# A helical minibinder against a BON domain-containing protein

A lone cysteine, the only one in the sequence, sits on a strand of the target, a BON domain-containing protein. Around it lies a sheet surface of aliphatic side chains and threonines, bordered by charged residues.

The target sequence is: MYMPWPLPDENWFADTSRQPEPDHEDLRLEALVAQRLSIDWTTRRQQITVAVQNRVVILAGVVSNANARQVAADLAYDVPGVFDICNTLRLSGPRRSHR

The starting design, a 92-residue minibinder, is: PSLDDFYDLAESLLDSVMDSARRAGEMEFEDFVRFADKLDRAMREFKRENPGLADEADDIFNEIFDRFFDFMRRNPELAGGNDDVFDKFLNQ

Backbone model:
């Protein structure tokens, strides 16, 4: 009877042609930002999720202090090729007003 | 500008981005970035003018983004397809 076209979900052509492919540079930037956050003493213990789209780094999750929120943004901004930062990190628990 | 003024501005930014997503049927990435940028700039300006209320400004910022991501969770069709950056954040 009718044979299905290979386009719907049944082969690589359909899958790769129909889904937006990740930007290779965005994936590289995501890895570099995540690496910097994992080694810096201020951010390495924080549960920060990193995504990059259109060279904009999005930081999301909950961090324990405002300094960690700012340092995470600074580390991401220092990665060459980053266009901008969307810092959506939230603070957990009682906060201290320390300047 | 008062803390209430900052809160009102933040709610207005949130309402605007949510309304735009509803009208378009999709949370557009540029609308999200604009919302986040305006909120961050407003928070930084408020803290500069009111350093004694920095913690309160952080609480408002946290609340507004909590409400934003809650809105996205309640409206998953607005996150777009399978490669949307929002899927990464909404799953935990």
């Amino acid at each position: 009877m009718y044979m299905p076209w290979p386009l719907p979900d049944e082969n690589w052509f359909a899958d790769t042609s129909r889904q937006p492919e990740p930007d290779h540079e965005d994936l590289r930037l995501e890895a570099l930002v995540a690496q910097r956050l994992s080694i810096d003493w201020t951010t390495r213990r924080q549960q920060i999720t990193v995504a990059v789209q259109n060279r904009v780094v999005i930081l999301a999750g909950v961090v324990s202090n405002a300094n960690a929120r700012q340092v995470a943004a600074d580390l991401a901004y220092d990665v060459p090729g980053v266009f901008d930062i969307c810092n959506t990190l939230r603070l957990s628990g009682p906060r201290r007003s320390h300047r | 500008p008062s803390l209430d003024d900052f809160y009102d501005l933040a709610e207005s930014l949130l309402d605007s981005v949510m309304d735009s997503a509803r009208r378009a049927g999709e949370m557009e990435f540029e609308d999200f970035v604009r919302f986040a940028d305006k909120l961050d700039r407003a928070m930084r300006e408020f803290k500069r003018e009111n350093p004694g209320l920095a913690d309160e400004a952080d609480d408002i910022f946290n609340e507004i983004f909590d409400r934003f991501f809650d809105f996205m969770r309640r409206n998953p069709e607005l996150a777009g397809g399978n490669d949307d950056v929002f899927d990464k954040f909404l799953n935990q």

Every complex described here is a computed model, and every binding outcome is a prediction drawn from such models, not a measurement.

Three binder helices meet the target at the outset. Helix 2 lays Phe29 on target Gln53, Val56 and Ile58, and covers target Cys86 with Phe32, Val33 and Ala36. Helix 3 runs past target Arg69, Thr88, Arg90 and Leu91, while helix 4 rests on target Thr49, Ala51, Ile58 and Ala60. Each step mutates the best design so far, called the reference, and is judged against it.

## Step 1: Phe61

With aspartate in place of Phe61 on binder helix 3, predicted affinity falls sharply. The phenylalanine lies against target Arg69, whose long side chain and flat, charged tip suit an aromatic ring. Aspartate might seem a natural partner for arginine, but the variant yields no reliable model of the complex, so there are no new contacts to read. Possibly so short an acid leaves a gap without reaching the positive charge. Phe61 stays.

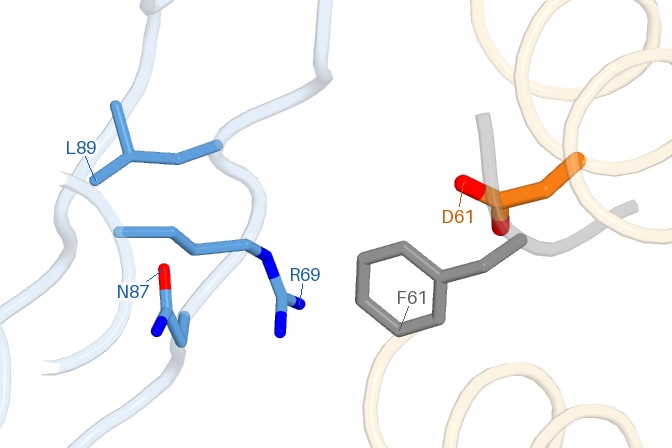
Aspartate (orange) in place of binder Phe61 (gray), with target Arg69, Asn87 and Leu89 in blue. The close-ups each come from a single predicted structure, whose polar contacts are dashed; the description keeps to bonds found in a majority of the models.

## Step 2: Asp55

Tryptophan in place of Asp55, early in binder helix 3, leaves predicted affinity about level. The aspartate only grazes target Arg96, and the tryptophan finds no lasting partner. The binder shifts, losing the packing of its Ala36 on target Cys86 and the salt bridge from its Asp58 to target Arg69, but also moving its Lys47 away from that arginine's like charge. These effects may cancel, and the reference stands.

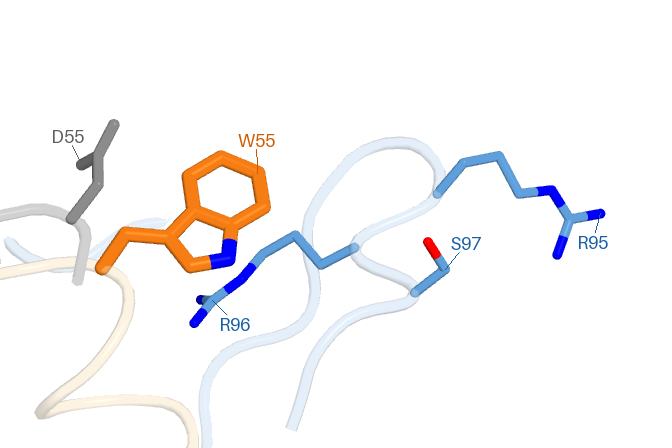
Tryptophan in place of binder Asp55, with target Arg95, Arg96 and Ser97.

## Step 3: Asn62

Further along binder helix 3, tryptophan goes in place of Asn62, and predicted affinity falls steeply. The asparagine rests against target Arg90 and hydrogen-bonds to the backbone of target Leu91. The variant cannot be placed on the target with confidence. A plausible reading is that the broad, fused indole rings do not fit against this loop, though that need not hold for every large side chain. The mutation is dropped.

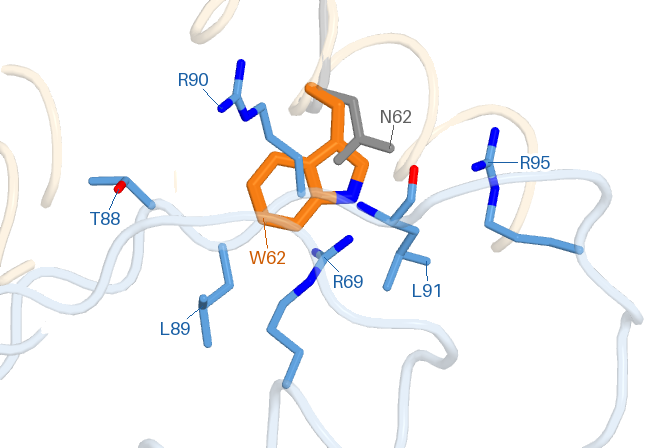
Tryptophan in place of binder Asn62, laid onto the reference pose, with target Arg69, Thr88, Arg90 and Leu91.

## Step 4: Phe89

When binder helix 4 takes isoleucine in place of Phe89, predicted affinity rises by a wide margin. The ring spreads over target Thr49, Ala51, Ile58 and Ala60, whereas isoleucine touches only Ile58 and Ala60. Elsewhere, binder Phe69 meets target Arg90, and binder Asp58 loses its salt bridge to target Arg69.

The contacts alone do not explain the gain. A compact, branched side chain may let the helix sit more comfortably on the sheet. The Ile89 design becomes the reference.

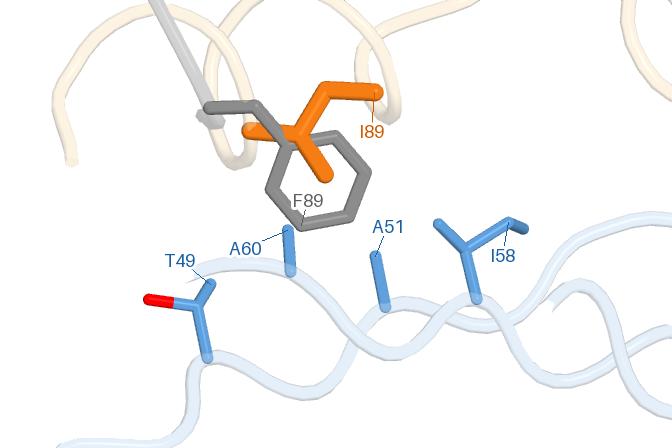
Isoleucine in place of binder Phe89, with target Thr49, Ala51, Ile58 and Ala60.

## Step 5: Arg34

Serine in place of Arg34 on binder helix 2 makes no appreciable difference to predicted affinity. Neither side chain keeps up a contact with the target, which is probably why losing both length and charge costs so little. The reference retains Arg34.

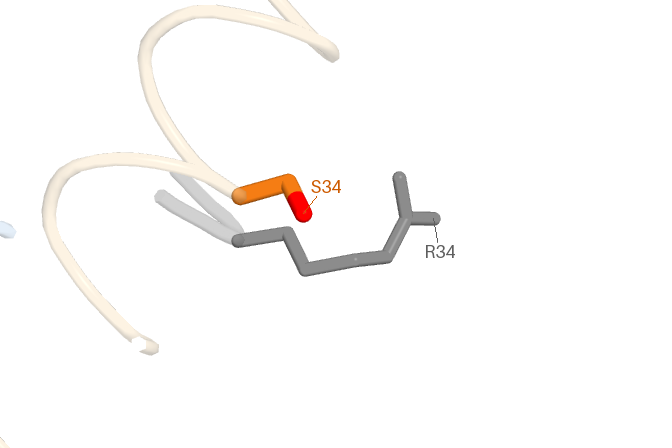
Serine in place of binder Arg34, with no target residue near enough to draw.

## Step 6: Ile89

Next comes lysine in place of Ile89 on binder helix 4, and predicted affinity falls a long way. The lysine gives up the packing on target Ile58 and Ala60, instead lying against Ala51 and forming a salt bridge with target Glu30. Binder Lys88 loses its own bridge to that glutamate, and binder Val85 leaves target Ala51, although binder Leu90 moves onto target Ile58.

The design seems to have merely swapped one salt bridge for another while surrendering a well-fitted hydrophobic contact. Ile89 is kept.

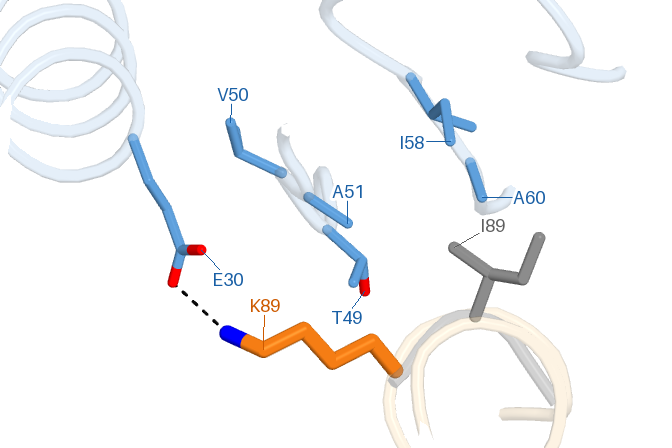
Lysine in place of binder Ile89, with target Glu30, Ala51, Ile58 and Ala60.

## Step 7: Phe61, Asp66 and Phe69

Binder helix 3 receives glutamate in place of Phe61, asparagine in place of Asp66 and tryptophan in place of Phe69. Predicted affinity holds roughly steady. Glu61 trades the ring's packing on target Arg69, Thr88 and Arg90 for a salt bridge with Arg69. Asn66 replaces a salt bridge to target Arg90 with a hydrogen bond and packing, and Trp69 exchanges contact with that arginine for a hydrogen bond to target Thr88.

Compared with step 1, this suggests that glutamate's extra methylene lets it reach the arginine, although the accompanying mutations could be masking a loss. None is carried forward.

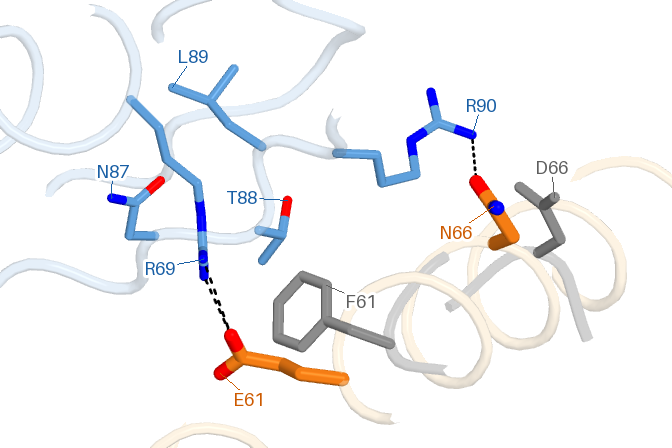
Glutamate in place of binder Phe61 and asparagine in place of binder Asp66, with target Arg69, Thr88 and Arg90.

## Step 8: Phe32, Arg44 and Pro51

This step puts tyrosine in place of Phe32 and isoleucine in place of Arg44 on binder helix 2, with valine in place of Pro51 in the following loop. Predicted affinity falls heavily. Tyr32 still touches target Ile58, and position 51 stays clear of the target. Ile44 loses the arginine's hydrogen bond to target Gln70, but also removes a positive charge from beside target Arg69.

The lost bond, a hydroxyl in hydrophobic surroundings or a loosened loop could each contribute, and the three mutations cannot be separated. All are discarded.

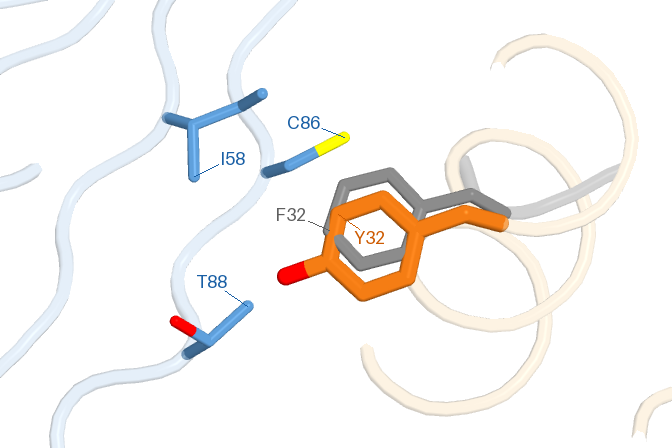
Tyrosine in place of binder Phe32, with target Ile58, Cys86 and Thr88.

## Step 9: Asp37

Asparagine in place of Asp37 on binder helix 2 brings a large rise in predicted affinity. The aspartate has no stable partner in the reference, and in the starting model it sits close to another acid, target Asp84. Asparagine hydrogen-bonds to that same residue. The amide keeps nearly the same shape while removing a negative charge and adding a hydrogen-bond donor, so it probably turns a repulsion into an attraction. Asn37 joins the reference.

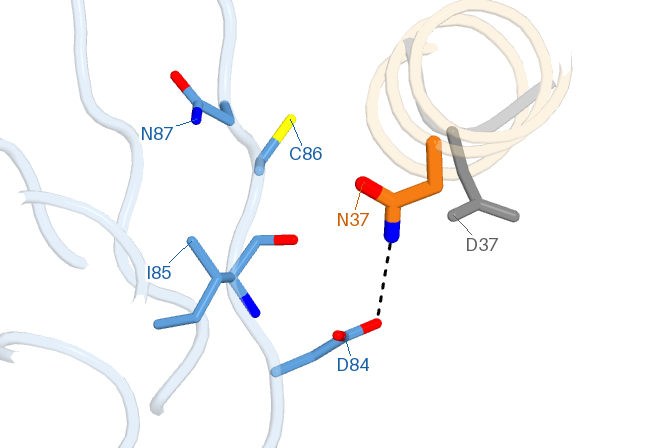
Asparagine in place of binder Asp37, with target Asp84, Ile85, Cys86 and Asn87.

## Step 10: Phe65, Asp83 and Asp84

The binder now takes isoleucine in place of Phe65 on helix 3, along with alanine in place of Asp83 and arginine in place of its own Asp84 on helix 4. Predicted affinity rises. Ile65 keeps the contact with target Thr88 and adds Arg90. Neither aspartate engages the target, nor does Ala83, but Arg84 forms a salt bridge with target Glu30 and a hydrogen bond to the backbone of target Val52.

Binder helix 2 also gains packing on target Asn54, Cys86 and Thr88, although its Asn37 lets go of target Asp84. Arg84 is a tempting explanation, but no variant tests it alone. All three mutations are carried forward.

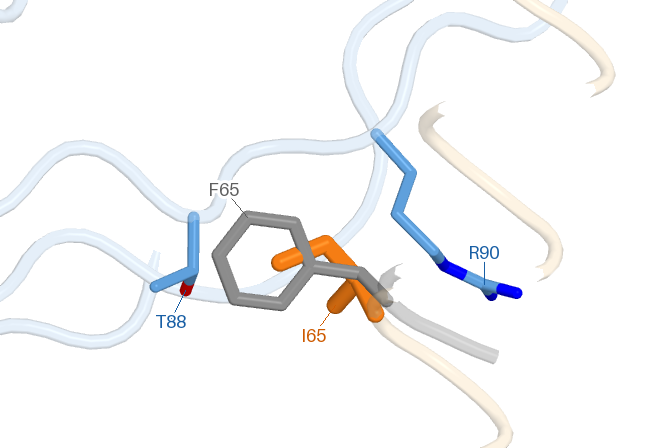
Isoleucine in place of binder Phe65, with target Thr88 and Arg90.

## Step 11: Asn62

With tyrosine in place of Asn62 on binder helix 3, predicted affinity is essentially unchanged. The hydrogen bond to the backbone of target Leu91 goes, and the ring settles against target Val62, Arg90 and Leu91. The added packing may repay the lost bond. Since a single ring is tolerated, tryptophan's trouble in step 3 looks like a matter of its particular size and shape. The reference keeps Asn62.

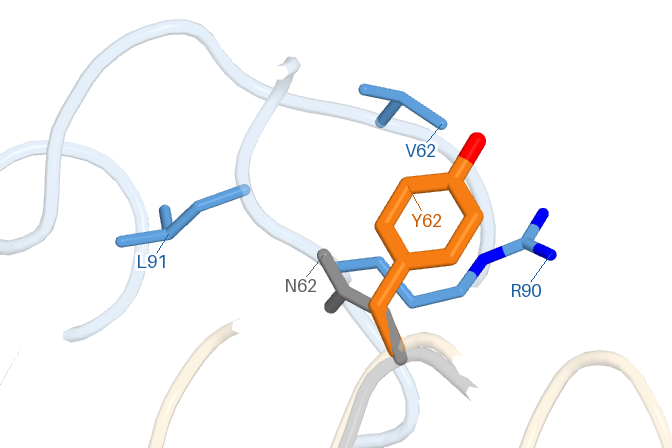
Tyrosine in place of binder Asn62, with target Val62, Arg90 and Leu91.

## Step 12: Asp55

Alanine in place of Asp55 on binder helix 3 leaves predicted affinity much where it is. The aspartate just brushes target Pro94, and alanine makes no persistent contact. Together with step 2, this suggests a peripheral position, indifferent to large or small side chains. The mutation is not adopted.

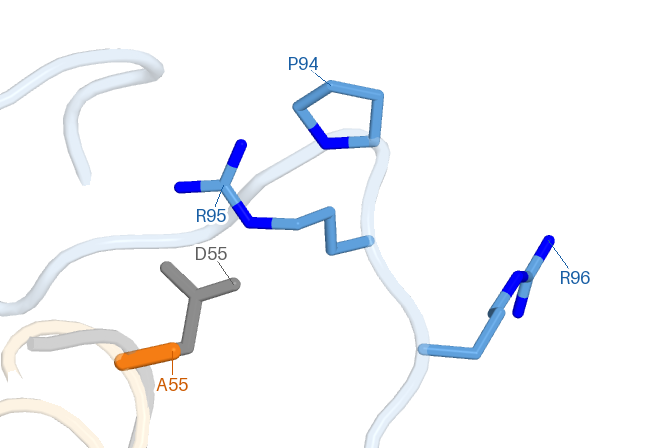
Alanine in place of binder Asp55, with target Pro94, Arg95 and Arg96.

## Step 13: Gly52

In the loop between binder helices 2 and 3, tyrosine goes in place of Gly52, and predicted affinity stays about the same. Neither residue engages the target, so the added aromatic surface apparently has nothing to bury itself against. Gly52 remains.

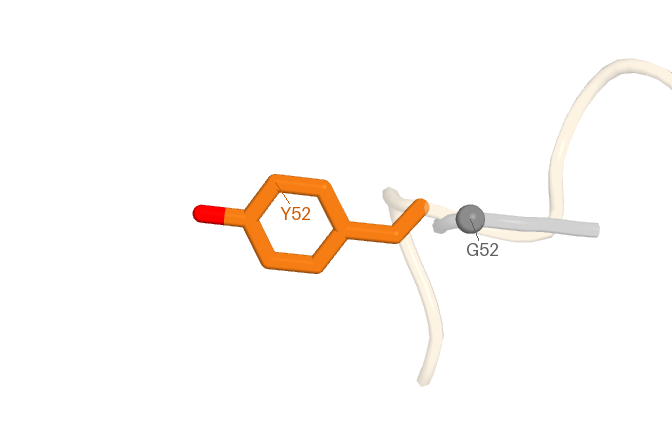
Tyrosine in place of binder Gly52, with no target residue close enough to show.

## Step 14: Val85

Arginine in place of Val85 on binder helix 4 makes predicted affinity fall. The valine nestles among target Ala51, Gln53 and Ile58. Arginine keeps only Gln53 of these and hydrogen-bonds to the backbone of target Val52, while binder Arg84 loses both its bond to that backbone and its salt bridge to target Glu30.

As in step 6, a long cation appears to abandon hydrophobic packing and compete with a neighbour. New contacts elsewhere with target Thr49 and Ala60 do not seem to compensate, and Val85 stays.

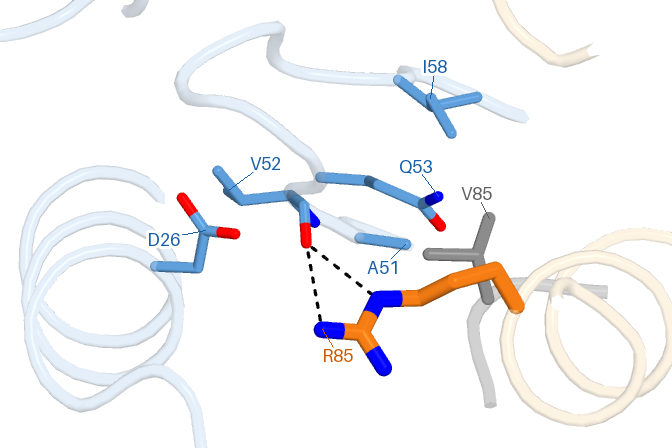
Arginine in place of binder Val85, with target Ala51, Val52, Gln53 and Ile58.

## Step 15: Lys38

Glutamate in place of Lys38 reverses a charge on binder helix 2, and predicted affinity is about even with the reference. Binder Lys88 picks up a contact with target Thr49, but position 38 has no regular partner in either form, which likely explains its indifference to charge. Lys38 is retained.

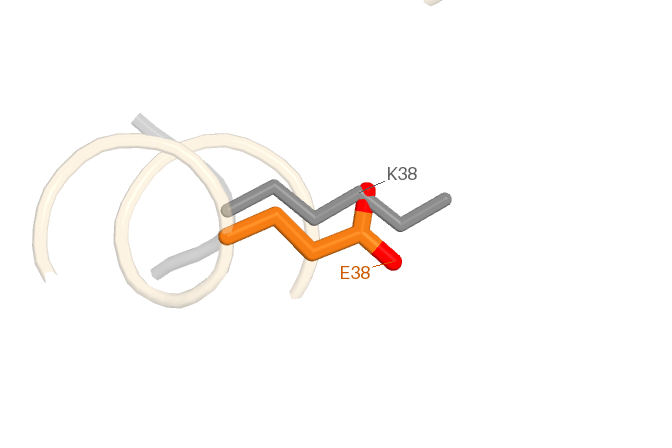
Glutamate in place of binder Lys38, with no target residue within drawing range.

## Step 16: Lys88

With glutamine in place of Lys88 on binder helix 4, predicted affinity shows no real change. The salt bridge to target Glu30 becomes a hydrogen bond, while the bond to the backbone of target Val50 and the packing on target Ala51 survive. Reach and hydrogen bonding may matter more here than charge, perhaps because binder Arg84 already pairs with the glutamate. The reference keeps Lys88.

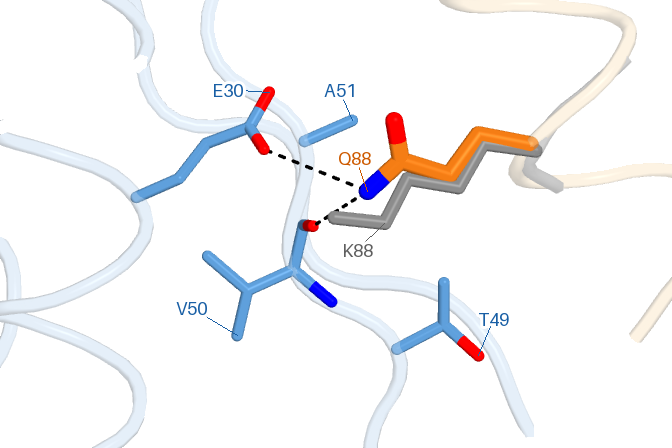
Glutamine in place of binder Lys88, with target Glu30, Thr49, Val50 and Ala51.

## What this target wants from a binder

The best design overall is the one from step 10: PSLDDFYDLAESLLDSVMDSARRAGEMEFEDFVRFANKLDRAMREFKRENPGLADEADDIFNEIIDRFFDFMRRNPELAGGNARVFDKILNQ

It differs from the start by Asn37, Ile65, Ala83, Arg84 and Ile89. Its predicted affinity is far higher, and its interface is modelled with confidence.

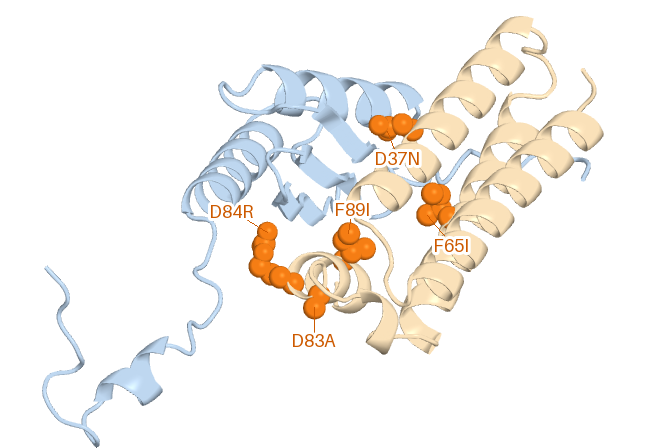
The final complex, with the target in pale blue, the binder in pale orange and the side chains that differ from the start as orange spheres.

The predictions favor hydrophobic cover for the target's sheet. Binder Phe29, Phe32 and Val33 lie over target Val56, Ile58 and Cys86, while binder Val85 and Ile89 cover target Ala51, Ile58 and Ala60. The latter two positions do best with compact, branched side chains, and isoleucine far outperforms phenylalanine at 89. On helix 3, binder Phe61, Ile65 and Phe69 extend the packing across target Thr88.

Around this core, the models favor polar groups matched to their surroundings. Binder position 37 prefers a neutral amide to an acid, and in the final model it bonds to the backbone of target Ile85. Long hydrogen-bond donors at binder positions 84 and 88 reach target Glu30 and the nearby strand backbone, while binder Asp40 and Asp66 pair with target Arg69 and Arg90, respectively.

The predictions argue against lysine at binder position 89, arginine at 85, aspartate at 61, tryptophan at 62, and the combination of Tyr32, Ile44 and Val51. They offer little reward for mutations at binder positions 34, 38, 52 and 55, which make little or no contact with the target.